Client: The target is a DUF4920 domain-containing protein from Bdellovibrio: MKKMIFVLVTVFSMSAFADKNFGAGAKFADAVPMSKIMKNPESYVGKEVTVSGVIVDVCEKRGCWMQLTSDYQNEKVRIKVNDGEIVFPLESRGKKAAAKGEFKKINLSLEQTKNYLQHIAEENKKPFDPASVKEAMVVYQVQATGAVIQGN

The starting nanobody is: QVQLVETGGGSVQAGDSLTLSCAASERISSLFSMGWYRQVPGKEREPVAALNLDSGDTNYADSVEGRFTISRDNAKNTMYLRMSSLKPEDTAVYYCAAERRVPALLFFRYWGQGTQVTVSS

A model of the two together, with the target as the first chain:
Amino acid sequence: MKKMIFVLVTVFSMSAFADKNFGAGAKFADAVPMSKIMKNPESYVGKEVTVSGVIVDVCEKRGCWMQLTSDYQNEKVRIKVNDGEIVFPLESRGKKAAAKGEFKKINLSLEQTKNYLQHIAEENKKPFDPASVKEAMVVYQVQATGAVIQGN
Amino acid sequence: QVQLVETGGGSVQAGDSLTLSCAASERISSLFSMGWYRQVPGKEREPVAALNLDSGDTNYADSVEGRFTISRDNAKNTMYLRMSSLKPEDTAVYYCAAERRVPALLFFRYWGQGTQVTVSS
């Protein structure tokens, strides 16, 4: 009576977590460098773009925005979503992401400009006089309909 | 604080050419962009032409592309708008604008006081 010796070969596989899609999703391969966009940002305003970077900040309250690193002057790009449509996880800081949506030029009010500059001055421990601000600012950002956050 | 002064506006006939100038109070090579906007009474200010001062790239509104040319002279700290084949629809107050970079894709926007362009049929 022959005993069949069954040798179980255990294969150690290293599992990577799958990338996580948000909203309509996005593809890293579709990303355009922010430095290319900023060579002529007016030509991109109102158009769909995909941008990518490392998540450096996420909205604490509703997860309705994140900031990505970029290759343009080492500046961050804000990825904004409509409240309740996409919620970016707070724990995603430090992960790679791509976001797809409309490239927007936002005119800040003078009050919004003063509030932003007050915040910067506080972070840098510098005095700030709101009355010294005579001009409003503009900002470029992405109004996203989709994103992908890279898995571990 | 960037101060901008427009000159060169006036009244012309349809088909004529006109060149606007915008003198800046500082070196324009230190700015991110300059551009031209226009406004008719009762309407919002609309973009006409833009120039990125680092890359040299330009952008034009569809209504003026092929007729208008934005340019600069860094030595004179001056931006120009050469307007050709002018139409009555080009009648507006023309504003020079400049943008200075602030971190986080923020820019201060500065405006001139405007110059009137009137195009008669």

Where does it sit?

Consultant: Numbering each chain sequentially, CDR1 and CDR2 meet the target's M38–E42 stretch. CDR3 pairs backbone to backbone with target A136, V138 and Y140, and reaches target Y72, E75 and Y116. All structures and binding changes here are computed, and none is confirmed by measurement.

Client: What does N52L+L106F+F107L do to the nanobody?

Consultant: Predicted binding is greatly reduced, with no reliable pose. Originally, binder N52 hydrogen-bonds to the target's M38 backbone, while binder L106 and F107 flank the target strand around V138. Leucine cannot make that side-chain bond, but the cause is not isolated.

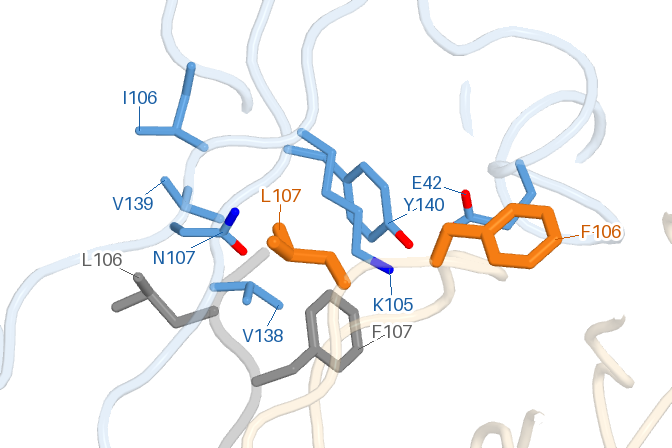
F107L and L106F, overlaid on the earlier pose near target V138 and Y140, with old side chains gray, new ones orange and target residues blue. Only one of the repeated predictions is pictured each time, with dashes for its possible hydrogen bonds; the description keeps to bonds found in a majority of the models.

Client: And L106I+F107Y+Y110N?

Consultant: Predicted binding is reduced. Binder I106 still meets target Y116, M137 and V139, and binder N110 adds a hydrogen bond to target E135. However, binder Y107 loses packing against target V138, and CDR2 loses contacts with target K39 and N40, which may outweigh the gains.

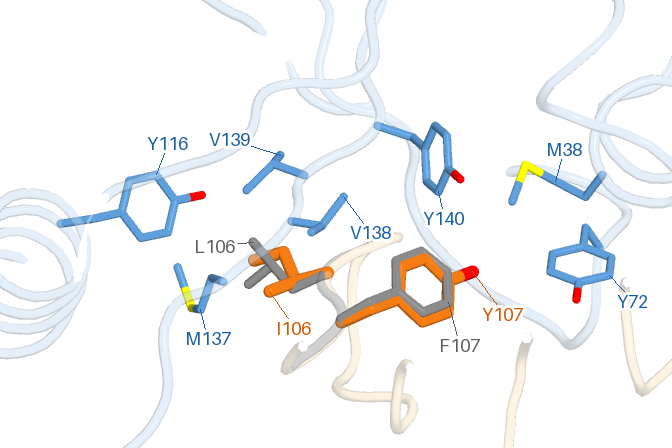
F107Y and L106I beside target M38, Y116 and V138.

Client: What about E99F+R101L+L105F in CDR3?

Consultant: Predicted binding drops sharply, and placement becomes uncertain. This removes the salt bridges from binder E99 to target K105 and binder R101 to target E75. It also enlarges binder L105, which nestles among target M38, Y72 and V77. Any of these could matter.

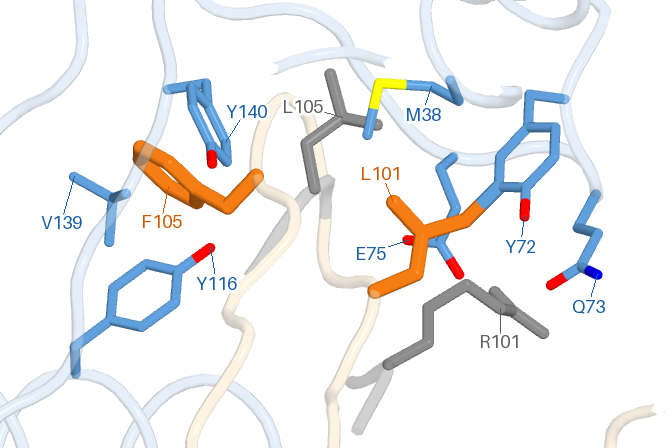
L105F and R101L near target Y72, E75 and Y140.

Client: S55Q alone, in CDR2?

Consultant: It greatly reduces predicted binding. Binder S55 hydrogen-bonds to the target's K39 backbone, whereas glutamine only rests against that residue. The longer side chain probably overshoots the bonding position.

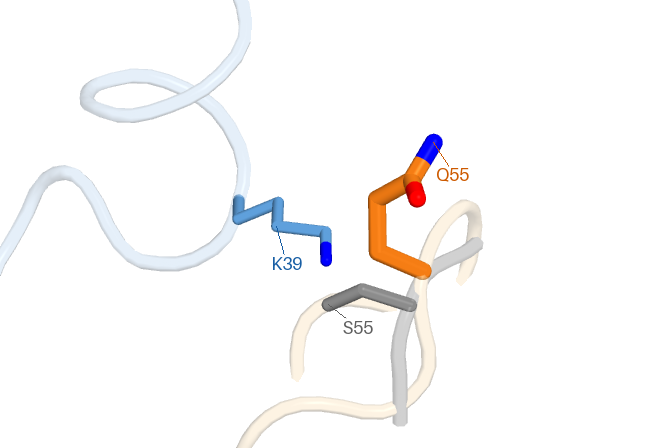
S55Q beside target K39.

Client: How does A104S fare?

Consultant: Predicted binding is much reduced, without a dependable pose. Binder A104 only grazes target E75, K76 and V139, so the contacts don't explain why an added hydroxyl costs so much.

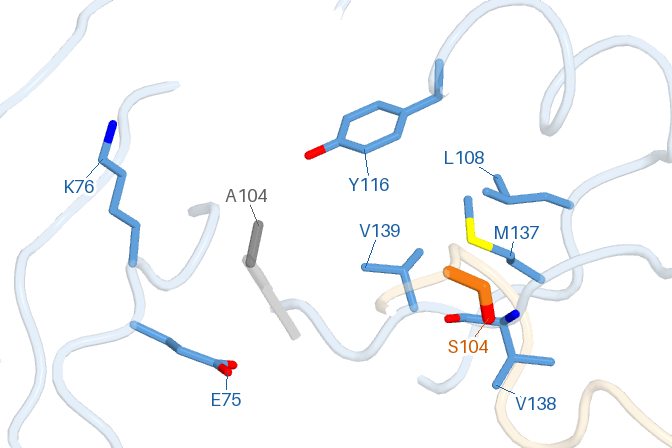
A104S, overlaid on the earlier pose near target E75, K76 and V139.

Client: And N59S?

Consultant: Predicted binding is essentially unchanged, so N59 stays. The binder's asparagine lies against target E42, while serine just brushes target N40 and E42. Close packing here seems dispensable.

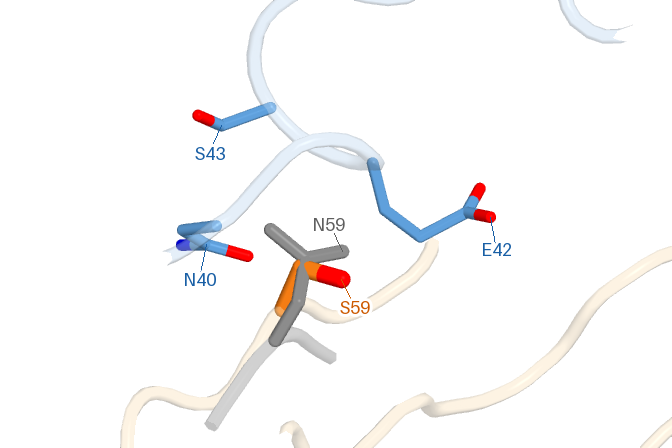
N59S near target N40 and E42.

Client: What happens with E99P?

Consultant: Predicted binding falls steeply, and no clear pose emerges. Binder E99 pairs with target K105 but also lies near the like-charged target E42. Proline removes both interactions and restricts the backbone, possibly distorting the base of CDR3.

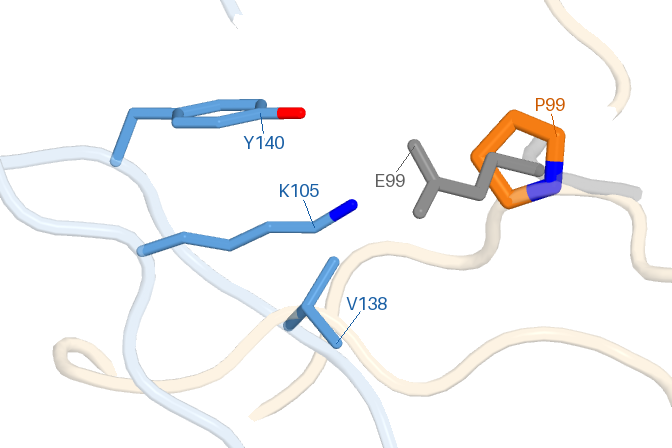
E99P, overlaid on the earlier pose near target K105, V138 and Y140.

Client: E99G+A104T+F107M?

Consultant: Predicted binding is greatly reduced, again without a settled pose. The binder gives up its salt bridge to target K105, gains a branched residue at 104, and loses the ring lying against target M38, V138 and Y140. Their effects cannot be separated.

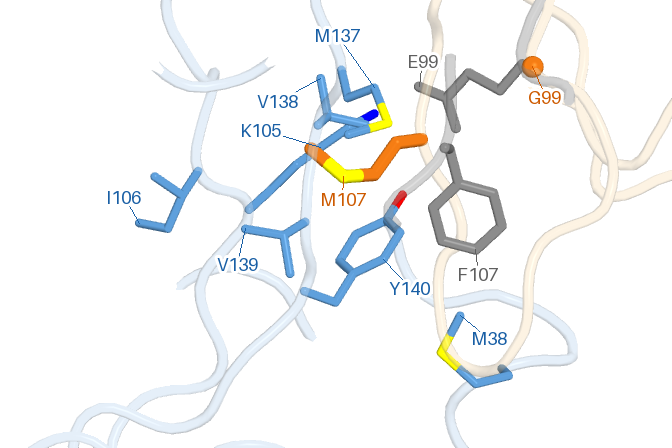
F107M and E99G, overlaid on the earlier pose near target M38, K105 and Y140.

Client: How about R101S+L105E+R109K?

Consultant: This strongly reduces predicted binding and leaves the pose unresolved. Binder R101 can no longer pair with target E75, and binder position 105 brings a negative charge to a largely hydrophobic patch beside that glutamate. Both look costlier than R109K, which keeps its charge near target K105.

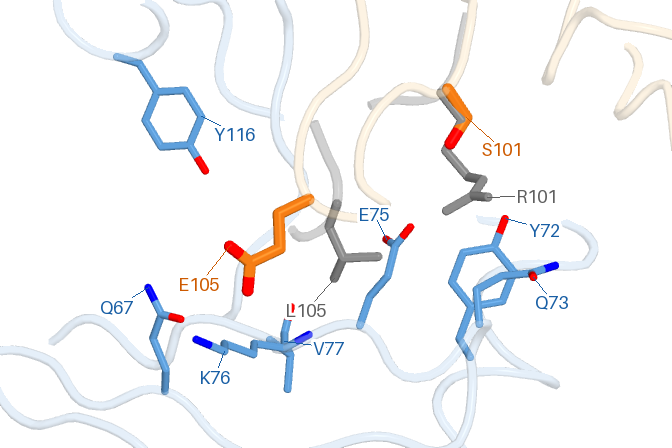
L105E and R101S, overlaid on the earlier pose near target Y72, E75 and V77.

Client: And F32R+L105S+L106V?

Consultant: Predicted binding is far lower, with no trustworthy placement. Binder F32, in CDR1, normally covers target M38 and P41. Making it charged while shrinking both CDR3 leucines probably sacrifices too much hydrophobic contact.

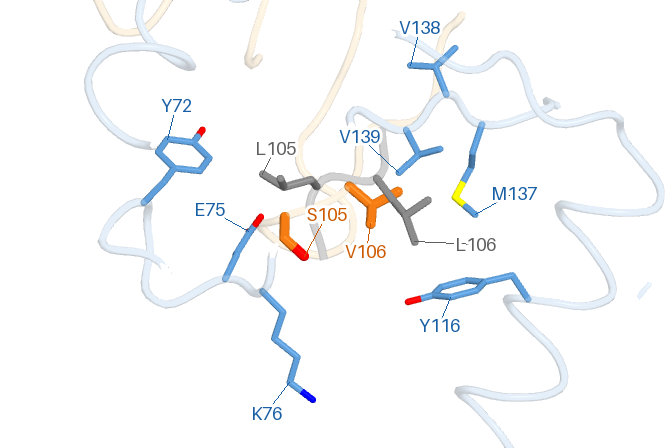
L105S and L106V, overlaid on the earlier pose near target Y72, Y116 and V139.

Client: What about larger rings, F32W+P103F+L106W?

Consultant: Predicted binding is sharply reduced, and the pose is undetermined. Binder F32 and L106 already sit against the target, while binder P103 hardly reaches target E75. Crowding or a reshaped loop is plausible, but unproven.

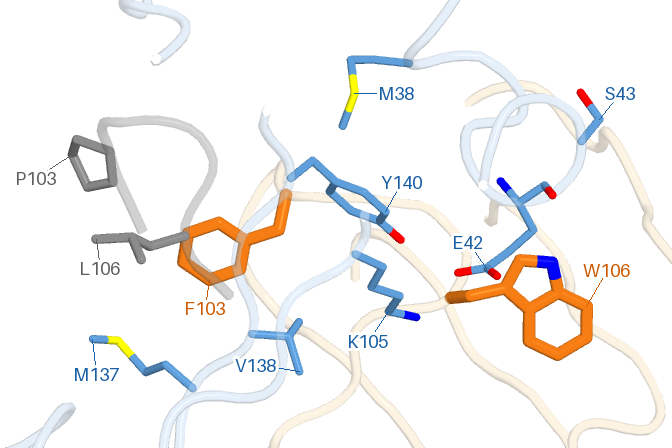
L106W and P103F, overlaid on the earlier pose near target M38, M137 and Y140.

Client: What does N59G do?

Consultant: It greatly reduces predicted binding. Binder position 59 loses touch with target E42, although binder V102 now meets target M137. Since serine is tolerated with little contact, glycine's flexibility may be the problem.

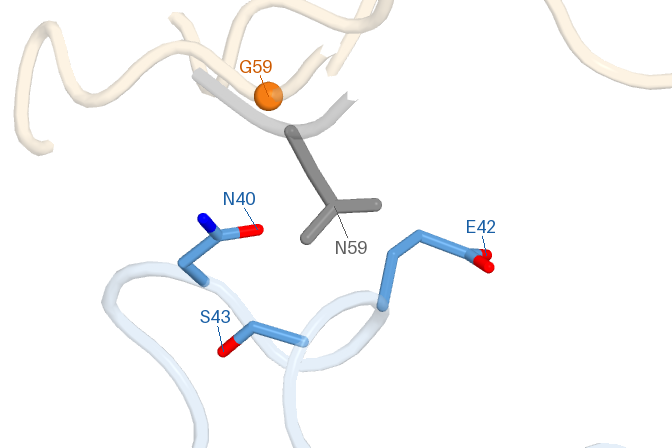
N59G near target N40, E42 and S43.

Client: And E99L+P103S+A104S?

Consultant: Predicted binding is improved, and this variant becomes the reference. Binder L99 trades the salt bridge for hydrophobic packing on target V138 and Y140, removing a negative charge near target E42. Target K105 instead hydrogen-bonds to the binder's framework Y37. Binder S104 bonds to target E75 through both backbone and side chain, while binder S103 remains peripheral. A104S alone reduces predicted binding, so its effect appears to depend on context, and no single substitution earns the credit.

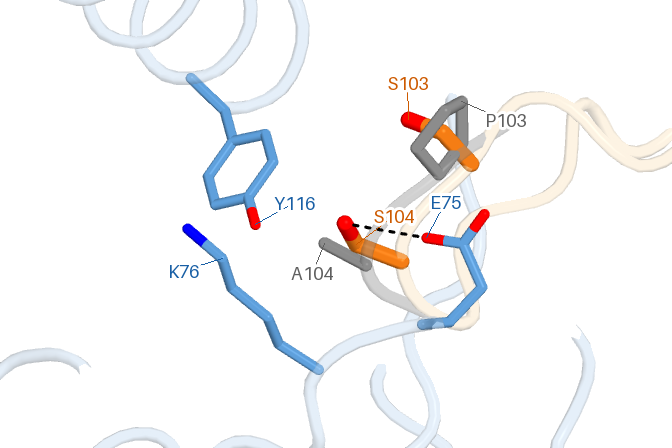
A104S and P103S near target E75, K76 and Y116.

Client: On that reference, F32L?

Consultant: Predicted binding is greatly reduced. The binder's phenylalanine lies against target M38 and P41, whereas leucine only skims target M38, Y72 and Y140. Hydrophobicity alone seems insufficient without the ring's breadth.

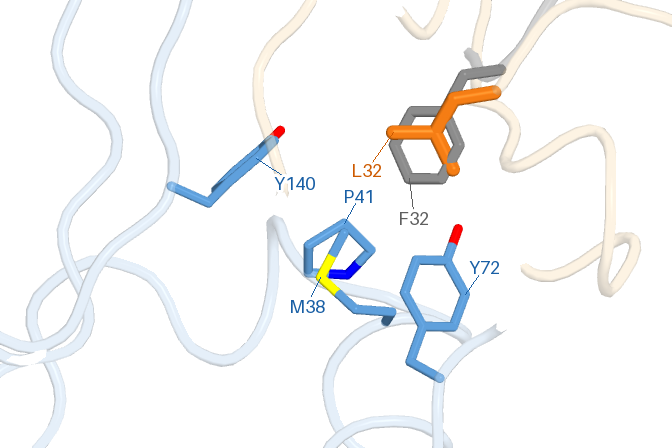
F32L among target M38, P41, Y72 and Y140.

Client: F32K+V102T+Y110E?

Consultant: Predicted binding drops markedly. Binder K32 hydrogen-bonds to the target's M38 backbone, but binder N52 and S55 lose their bonds to that stretch. Binder T102 largely withdraws from target M137, and binder E110 replaces packing on target E135 with likely charge repulsion. Each may contribute.

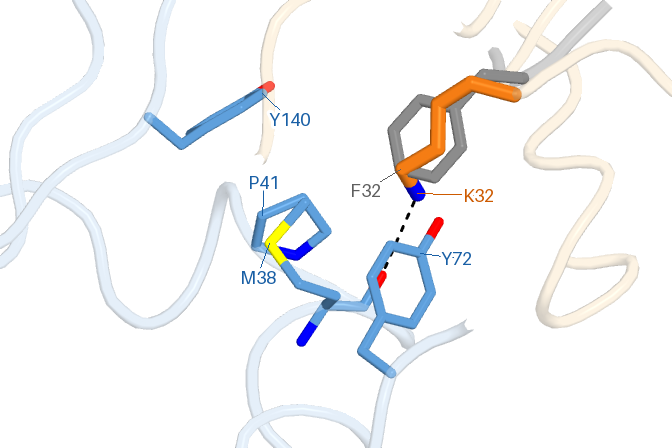
F32K near target M38 and P41.

Client: How does L106Y fare?

Consultant: It improves predicted binding and joins the reference. Tyrosine keeps the leucine's contacts with target Y116, M137 and V139 and extends to target L108. Nearby, binder S103 gains a hydrogen bond to target Y116, and binder F108 meets target L117. The ring appears to fill this hydrophobic patch more fully.

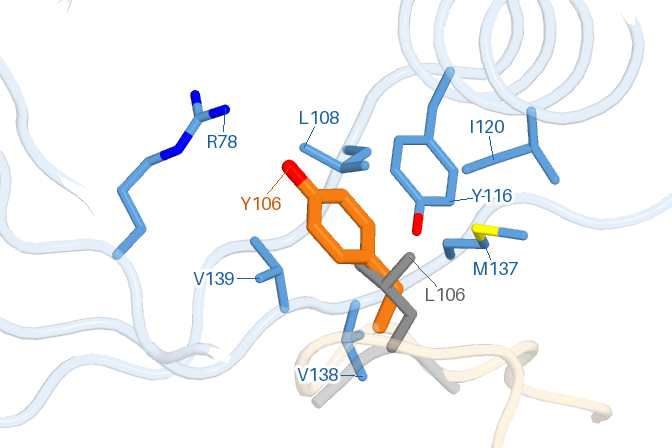
L106Y among target L108, Y116, M137 and V139.

Client: With that in place, A50G+N52Y+L105I?

Consultant: Predicted binding is greatly reduced. Binder G50 loses a faint contact with target E42. Binder Y52 spreads across target K39–E42 and bonds to the E42 backbone, but forfeits asparagine's bonds to the target's M38 and K39 backbone. Binder I105 meets target V139 instead of V77, and binder Y106 leaves target L108. The new contacts apparently fail to compensate.

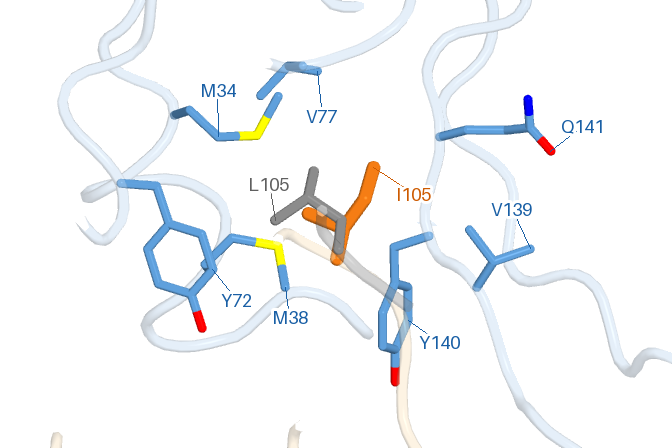
L105I near target M38, Y72, V77 and V139.

Client: And N52D+D57Q+T58M?

Consultant: Predicted binding is reduced. Binder D52 loses the bonds to the target's M38 and K39 backbone, plausibly because aspartate lacks asparagine's hydrogen-bond donor. Binder Q57 still touches target N40, but binder M58 loses its backbone bond there. Binder R101's salt bridge to target E75 also disappears, so the cause remains uncertain.

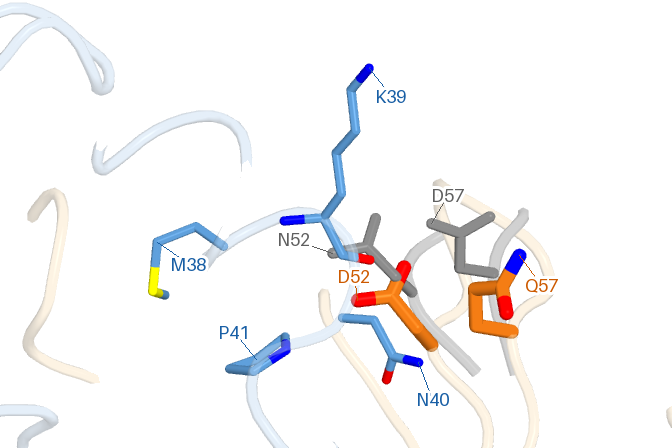
N52D and D57Q near target M38, K39 and N40.

Client: Which design comes out best overall?

Consultant: The one carrying E99L+P103S+A104S+L106Y, with a confidently modelled interface and predicted binding greatly improved over the start: QVQLVETGGGSVQAGDSLTLSCAASERISSLFSMGWYRQVPGKEREPVAALNLDSGDTNYADSVEGRFTISRDNAKNTMYLRMSSLKPEDTAVYYCAALRRVSSLYFFRYWGQGTQVTVSS

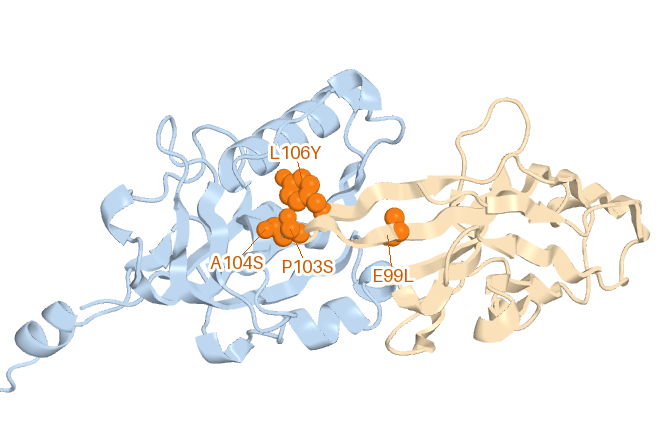
The final complex, with the target pale blue, the binder pale orange and side chains that differ from the start as orange spheres.

Client: So what does this target want from a binder?

Consultant: The predictions favor a CDR3 that pairs with the target's A136–Y140 backbone and surrounds it with hydrophobic side chains: leucine at binder 105, phenylalanine at 107, and tyrosine at 106 reaching target L108 and Y116. Binder L99, S103 and S104 are favored as a set, with binder R101 retained opposite target E75.

At the target's M38–P41 stretch, they favor phenylalanine at binder 32 and compact hydrogen-bond donors at 52 and 55. Binder 59 accepts asparagine or serine.

They disfavor leucine at binder 32, glutamine at 55, glycine at 59, proline at 99, and A104S on its own. More tentatively, since the evidence comes from combined substitutions, avoid replacing binder N52 or L105, or placing a negative charge beside target E135.